The target was a DUF309 domain-containing protein from Verrucomicrobiota.

Target sequence: MSKGERISQFVRELEGDEVNPSGDVATHPFYRAFFRCWNEQRYYEAHDVLEQLWLNSDTEDDNFFKGLIQAAGAFVHLQKNFEHPTHAKHSRRLRPAVKLFELAEKNLSRFGPRHHALDVLALVDVLRATREKITDSDLKVNPWSPKTAPKVELSPRKN

Starting nanobody, numbered sequentially along the chain: QVQLQESGGGLVQAGGSLRLSCAASGGTLSDYIMGWFRQAPGKEREFVAASNGSGSRTYYADSVRGRFTISRDNAKNTVYLEMNSLKPEDTAVYYCAAVDPFSGVGFKEEDFEFWGQGTQVTVSS

Computed backbone of the complex, before any changes:
């Protein structure tokens, strides 16, 4: 079974057997699965799902998907730092997280305030605030915990 | 920040073999996607091979598939490129490169963040 087939099966188990024949990104099961995984703090799986969609796309959304992938990756670093608080190398995960936040903010800011049912401006504000808490502490404080994890919801064109 | 140093280049006859090494310091290679790139005189630097952090997945340019093998020894913090059946068109400076696995991918030069100094491989006919 190829990597793409495994990810497709994972998405099917998570989002059901629905097919997105319209090609609309906002209703695409991989895109929806990214946000479900994110809200369940499964940042590694979120990254993998959207990366698979991005690699198989020739859309003008390359930087949009790249920004979302980088955001999830930043939270993987924060989550690993949180889970291993007594290991000296975990202060080193805050620096890669900051770099990924910077890249994600840059890539996503081109698509604000809304794109594919996502409030992009709100997400960018969350990423910036998280990054600034880390950099203001000289890379000593991880602002992420299971209790403070940001949630992101897709919404129809209301906002 | 991780620093990379290549070694093992040299002059070899067509059909011969070489093994390149890339030693890392200031970082742990298992935390990175590692890649090999090469640049022939007058040409753009091109992708050769890549390996994920554990070494469980490898990727190759079509021009080297079946002849080159990327591997790593994470205990020695070193990645290797074993080159067999070398051809004159393999002549190039070979570079080791690393990138955070979450930086959003592709195996293009622009996707890699950290680079070694390069080692020359010359394949004579």
């Amino acid at each position: 079974m190829s990597k793409g087939e495994r990810i497709s099966q994972f998405v099917r188990e998570l989002e059901g057997d629905e097919v997105n024949p319209s090609g609309d990104v906002a209703t695409h099961p991989f895109y929806r699965a990214f946000f479900r995984c994110w809200n369940e703090q499964r940042y590694y799986e979120a990254h993998d799902v959207l990366e698979q969609l991005w690699l198989n796309s020739d859309t003008e959304d390359d930087n949009f998907f790249k920004g979302l992938i980088q955001a999830a990756g930043a939270f993987v670093h924060l989550q690993k730092n949180f889970e291993h608080p007594t290991h000296a190398k975990h202060s080193r995960r805050l620096r890669p997280a900051v770099k990924l936040f910077e890249l994600a903010e840059k890539n996503l800011s081109r698509f604000g305030p809304r794109h594919h049912a996502l409030d992009v401006l709100a997400l960018v504000d969350v990423l910036r605030a998280t990054r600034e808490k880390i950099t203001d502490s000289d890379l000593k404080v991880n602002p992420w915990s299971p209790k403070t994890a940001p949630k992101v919801e897709l919404s129809p064109r209301k906002n | 920040q991780v620093q990379l140093q290549e070694s093992g280049g040299g002059l070899v006859q067509a059909g011969g073999s070489l093994r390149l090494s890339c030693a890392a310091s200031g970082g742990t290679l298992s935390d990175y996607i590692m890649g090999w790139f090469r640049q022939a005189p007058g040409k753009e630097r091109e992708f050769v091979a890549a390996s994920n952090g554990s070494g469980s997945r490898t990727y190759y340019a079509d021009s080297v598939r079946g002849r080159f093998t990327i591997s790593r020894d994470n205990a020695k913090n070193t990645v290797y490129l074993e080159m067999n059946s070398l051809k004159p068109e393999d002549t190039a400076v070979y570079y080791c490169a690393a990138v955070d696995p979450f930086s959003g991918v592709g195996f293009k030069e622009e996707d890699f963040e950290f680079w070694g100094q390069g080692t020359q491989v010359t394949v004579s006919s």

All structures here were computed rather than measured, so every effect on binding is a prediction.

The first design, Ser103→Thr in the binder's CDR3, was predicted to be detrimental. Ser103 had hydrogen-bonded to target Gln70 through a backbone contact, whereas the variant could not be placed reliably. Threonine's branching methyl group may have been hard to accommodate, and the starting nanobody remained the parent sequence.

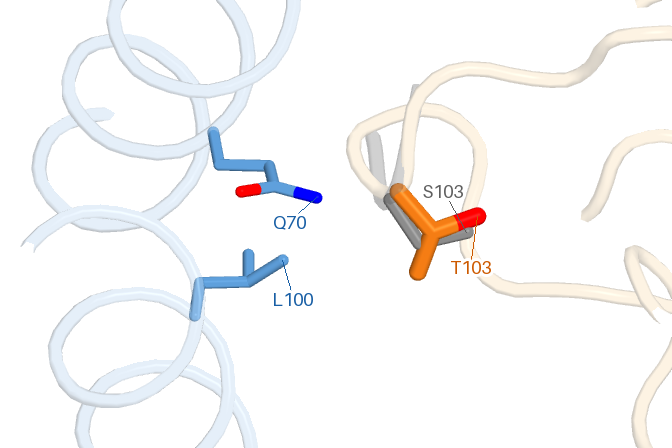
Ser103→Thr beside target Gln70 and Leu100, with the old side chain gray, the new one orange and target residues blue. In every panel, a dashed line is a polar contact in that particular model; the discussion ignores those that don't recur across predictions.

With Glu113→Asp in CDR3, modelled affinity seemed lower than that of the parent sequence. Glu113 had only grazed target Lys99, so a shorter acid may have reached the positive charge less easily, although the variant's position was too uncertain to confirm this.

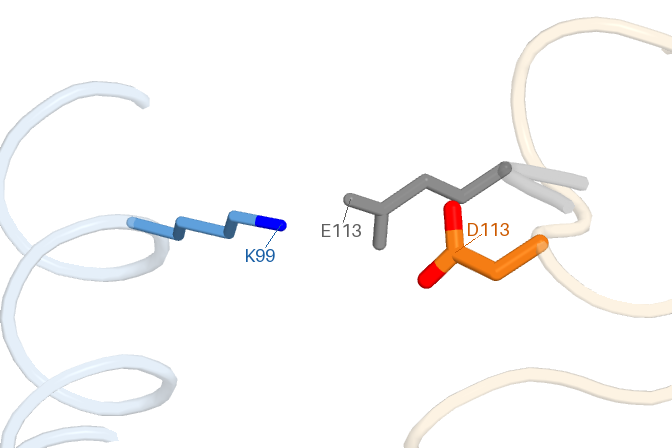
Glu113→Asp beside target Lys99.

Gly104→Thr in CDR3 made the nanobody bind far worse in the prediction. Gly104 had lain lightly against target Trp54, Lys66 and Ile69, and the variant had no dependable binding mode. There was probably little room for a side chain, or the loop needed glycine's backbone freedom.

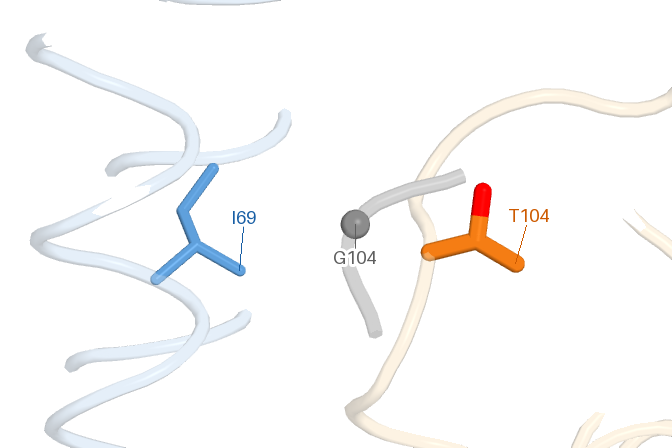
Gly104→Thr beside target Ile69.

The predicted effect of Arg57→Glu in CDR2 was stronger binding. Arginine had brushed target Lys3, a like charge, whereas glutamate formed a salt bridge with target Arg6. Reversing the charge apparently suited this basic stretch of helix, and Glu57 entered the parent sequence.

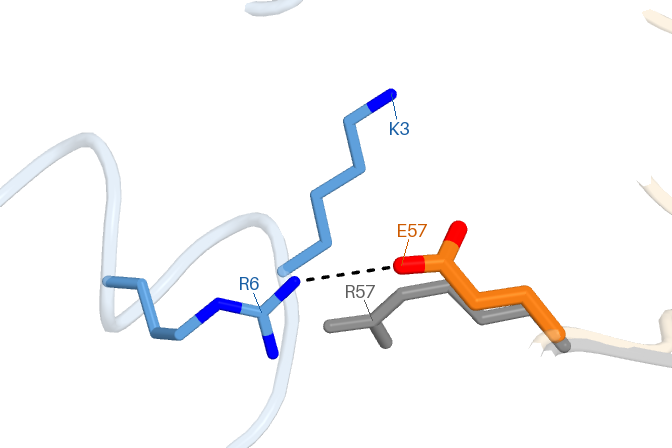
Arg57→Glu with target Lys3 and Arg6.

Introducing Val105→Ile in CDR3 lowered computed binding. Valine had made glancing contact with target Glu51, Trp54 and Leu55, of which isoleucine kept only Trp54. The bridge from binder Glu57 to target Arg6 also disappeared, suggesting that the extra bulk shifted the binder in this background.

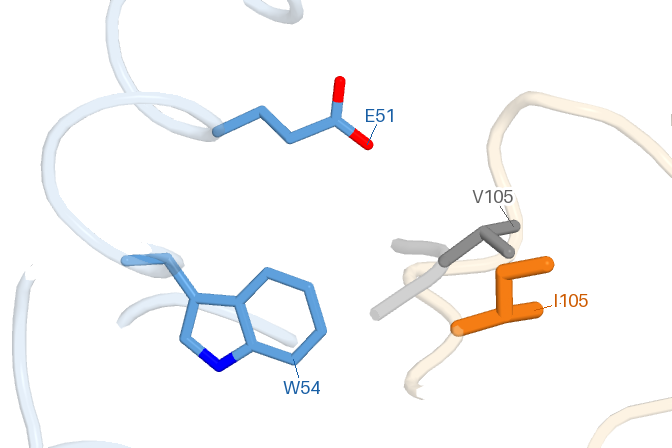
Val105→Ile with target Glu51 and Trp54.

Once Asp100→Gly, Phe102→Tyr and Asp111→Glu were made together in CDR3, the modelled interaction was severely undermined. Asp100 had hydrogen-bonded to target His77, Phe102 had rested against target Tyr44, His47, Gly73, Val76 and His77, and Asp111 had paired with target Lys66. The variant's placement was unreliable, and no single substitution could be blamed.

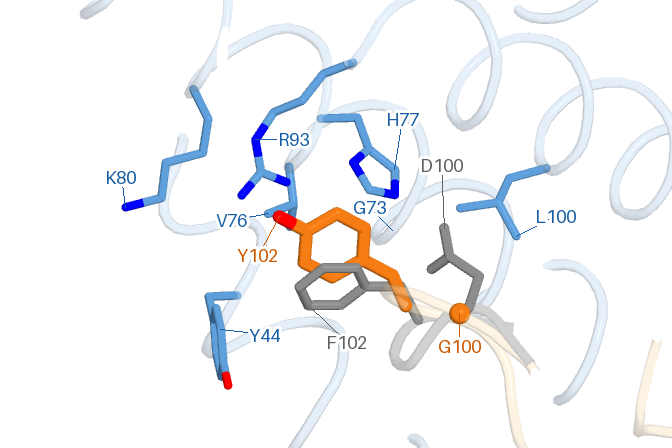
Phe102→Tyr and Asp100→Gly laid onto the parent's pose, with target residues including Tyr44, Val76 and His77.

The design combining Phe102→Tyr, Gly104→Glu and Glu110→Met was predicted to be strongly detrimental, and yielded no well-defined complex. It altered the packed ring, replaced a glutamate lacking any steady contact, and put an acid where glycine had skirted target Glu51, Trp54, Lys66 and Ile69. Crowding or repulsion at binder position 104 was plausible but not isolated.

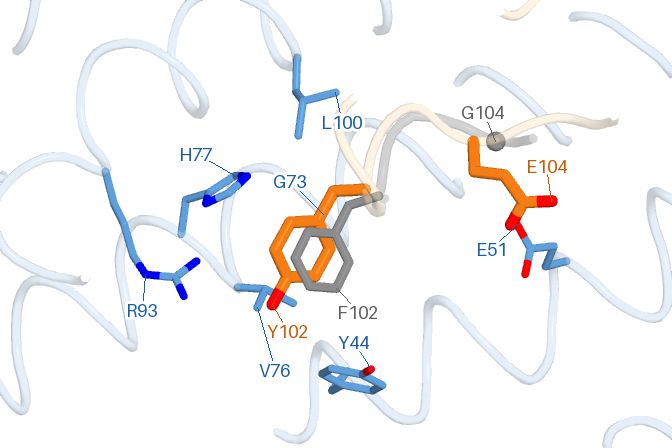
Phe102→Tyr and Gly104→Glu laid onto the parent's pose, with target residues including Tyr44, Glu51 and His77.

With Asp100→Asn, Phe102→Tyr and Ser103→Leu, computed affinity appeared far lower than that of the parent sequence. Besides changing the ring, the design neutralized the partner of target His77 and added bulk near target Gln70. Without a trustworthy structure, these effects could not be separated.

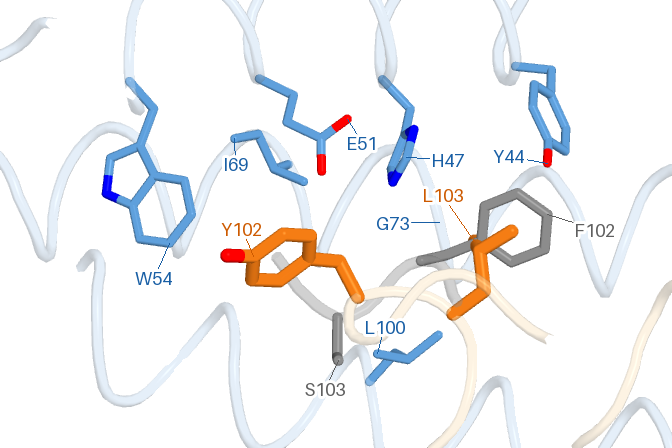
Phe102→Tyr and Ser103→Leu among target residues including Tyr44, His47, Trp54 and Ile69.

Glu110→Leu alone made the nanobody bind far worse in the model and left its position uncertain. This CDR3 glutamate had no lasting partner on the target, so contacts did not explain the loss. It may have supported the loop's shape or charge balance.

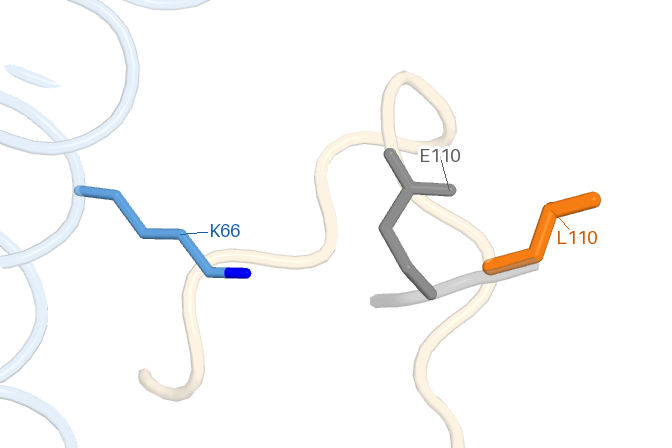
Glu110→Leu with target Lys66.

The expected effect of Phe102→Tyr alone was stronger binding. Tyrosine lay against the same target residues as phenylalanine, namely Tyr44, His47, Gly73, Val76 and His77, while Asp31 in the binder's CDR1 gained a salt bridge with target Arg92. The hydroxyl may have subtly adjusted how the binder sat. Tyr102 joined the parent sequence, and the losses in earlier combinations now pointed toward the accompanying substitutions.

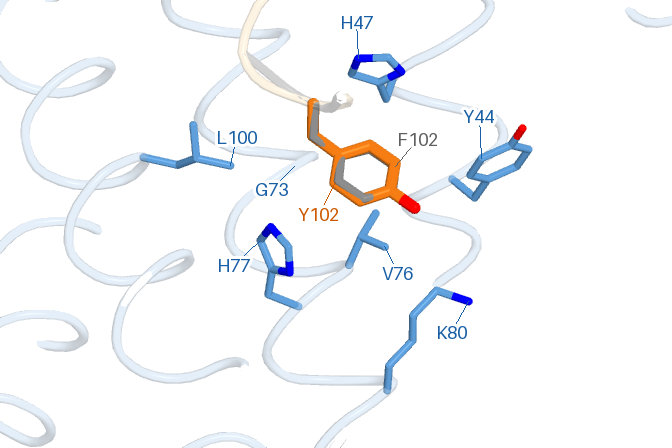
Phe102→Tyr among target residues including Tyr44, His47, Gly73, Val76 and His77.

Introducing Pro101→Gln, Ser103→Ala and Glu113→Asp in CDR3 lowered predicted binding. All three positions kept the contacts they had in the updated parent sequence: a light touch on target His47, a backbone hydrogen bond to target Gln70 and a salt bridge with target Lys99, respectively. Elsewhere, binder Asp31 lost target Arg92, and binder Val105 lost a backbone hydrogen bond it had by then formed with target Glu51. Removing proline may have loosened the loop, though this was not tested separately.

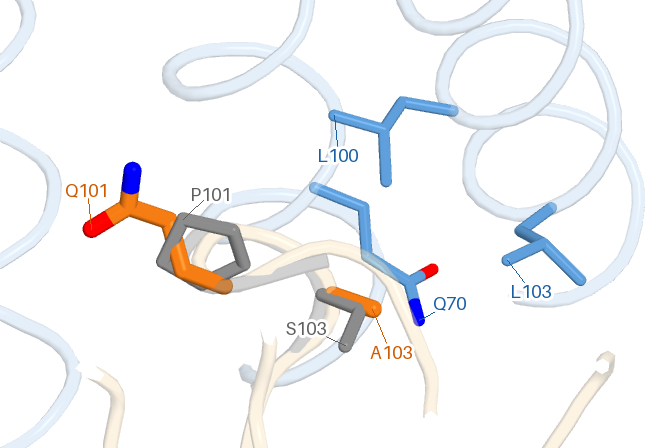
Ser103→Ala and Pro101→Gln with target Gln70, Leu100 and Leu103.

Once Tyr102→Asn was made, the computed interaction was greatly weakened, and no convincing arrangement emerged. A small polar amide presumably could not cover the target surface around Tyr44, Gly73 and Val76 as either aromatic ring had.

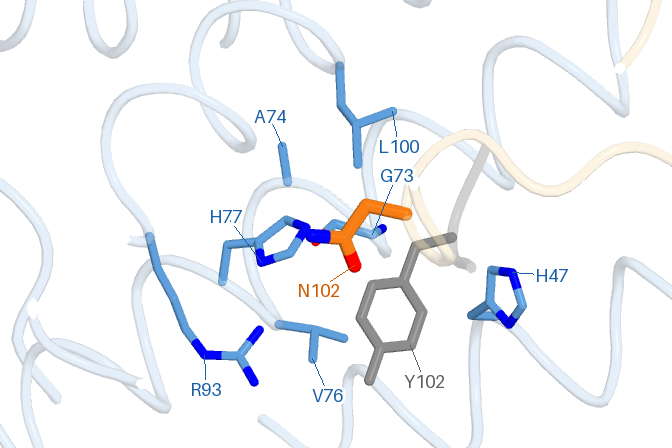
Tyr102→Asn laid onto the parent's pose, with target residues including His47, Gly73, Val76 and His77.

The design carrying Ile33→Phe, Ser103→Ala and Val105→Ile was predicted to be beneficial, and became the parent sequence. Position 33 in CDR1 had no persistent target contact before or after, while positions 103 and 105 kept their backbone hydrogen bonds to target Gln70 and Glu51. Contacts therefore did not explain the gain, and no one substitution could be credited. Ile105 had been unfavorable alone in an earlier parent, so its effect may have depended on context or been outweighed.

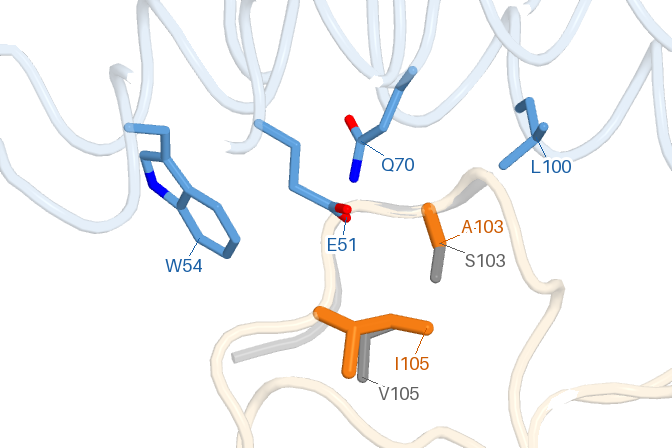
Ser103→Ala and Val105→Ile with target Glu51, Trp54, Gln70 and Leu100.

With Gly106→Pro in CDR3, modelled affinity seemed lower than that of the parent sequence. Glycine's faint contacts with target Trp54 and Leu55 vanished. Binder Asp31 traded target Arg92 for packing and a salt bridge with target Lys89, and binder Ile105 settled against target Glu51. Proline's constrained backbone may have rearranged the interface at a cost the new contacts did not repay.

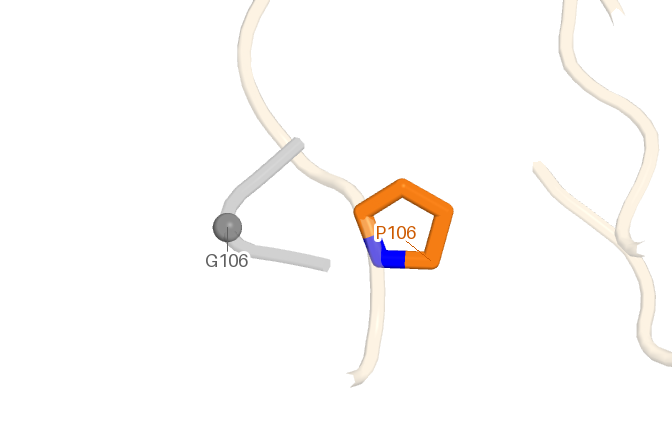
Gly106→Pro with the old binder laid onto the new pose and no target residue close enough to draw.

Asp111→Phe in CDR3 made the nanobody bind far worse in the prediction. Aspartate had formed a salt bridge with target Lys66, which a bulky, uncharged ring could not reproduce. That loss probably contributed to the variant's poorly defined placement, and the parent sequence stood.

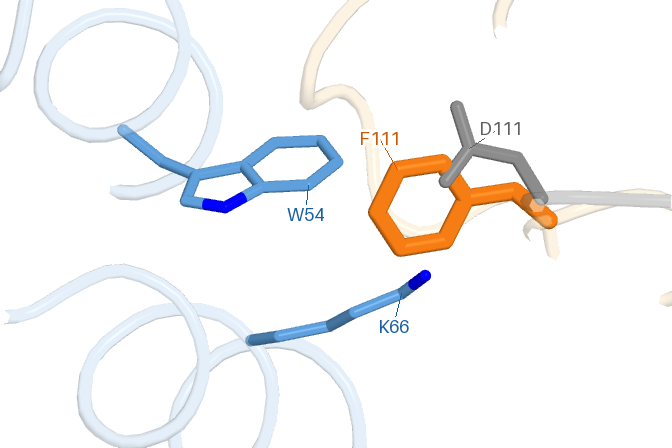
Asp111→Phe laid onto the parent's pose, with target Trp54 and Lys66.

The best design overall thus carried Ile33→Phe, Arg57→Glu, Phe102→Tyr, Ser103→Ala and Val105→Ile. It was predicted to bind far better than the starting nanobody, through a confidently modelled interface.

Final sequence: QVQLQESGGGLVQAGGSLRLSCAASGGTLSDYFMGWFRQAPGKEREFVAASNGSGSETYYADSVRGRFTISRDNAKNTVYLEMNSLKPEDTAVYYCAAVDPYAGIGFKEEDFEFWGQGTQVTVSS

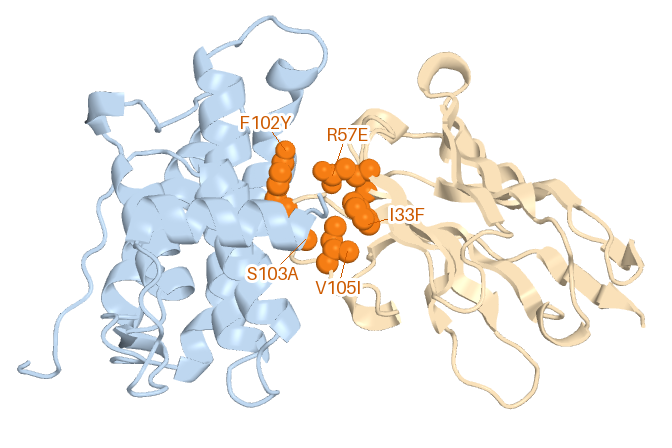
The whole final complex, with the target pale blue, the binder pale orange and side chains that differ from the start as orange spheres.

Against this helical target, the predictions favored a CDR3 centered on an aromatic residue at position 102, preferably tyrosine, covering target Tyr44, His47, Gly73, Val76 and His77. Beside it, binder Asp100 hydrogen-bonded to target His77, and positions 102, 103 and 105 made backbone hydrogen bonds to target His47, Gln70 and Glu51. The loop fared best with a small residue at 103 and glycine at 104 and 106, although Ala103 and Ile105 were favored only as a set with Phe33.

Around this core, the predictions favored acids facing the target's basic residues: binder Asp31, Glu57, Asp111 and Glu113 paired with target Arg92, Arg6, Lys66 and Lys99, respectively. Binder Glu110 was also worth keeping, despite lying near the like charge of target Asp62. The changes to avoid in the binder were loss of the ring at 102, added bulk at 103 or 104, proline at 106, a shorter acid at 113, and hydrophobic replacements at 110 or 111.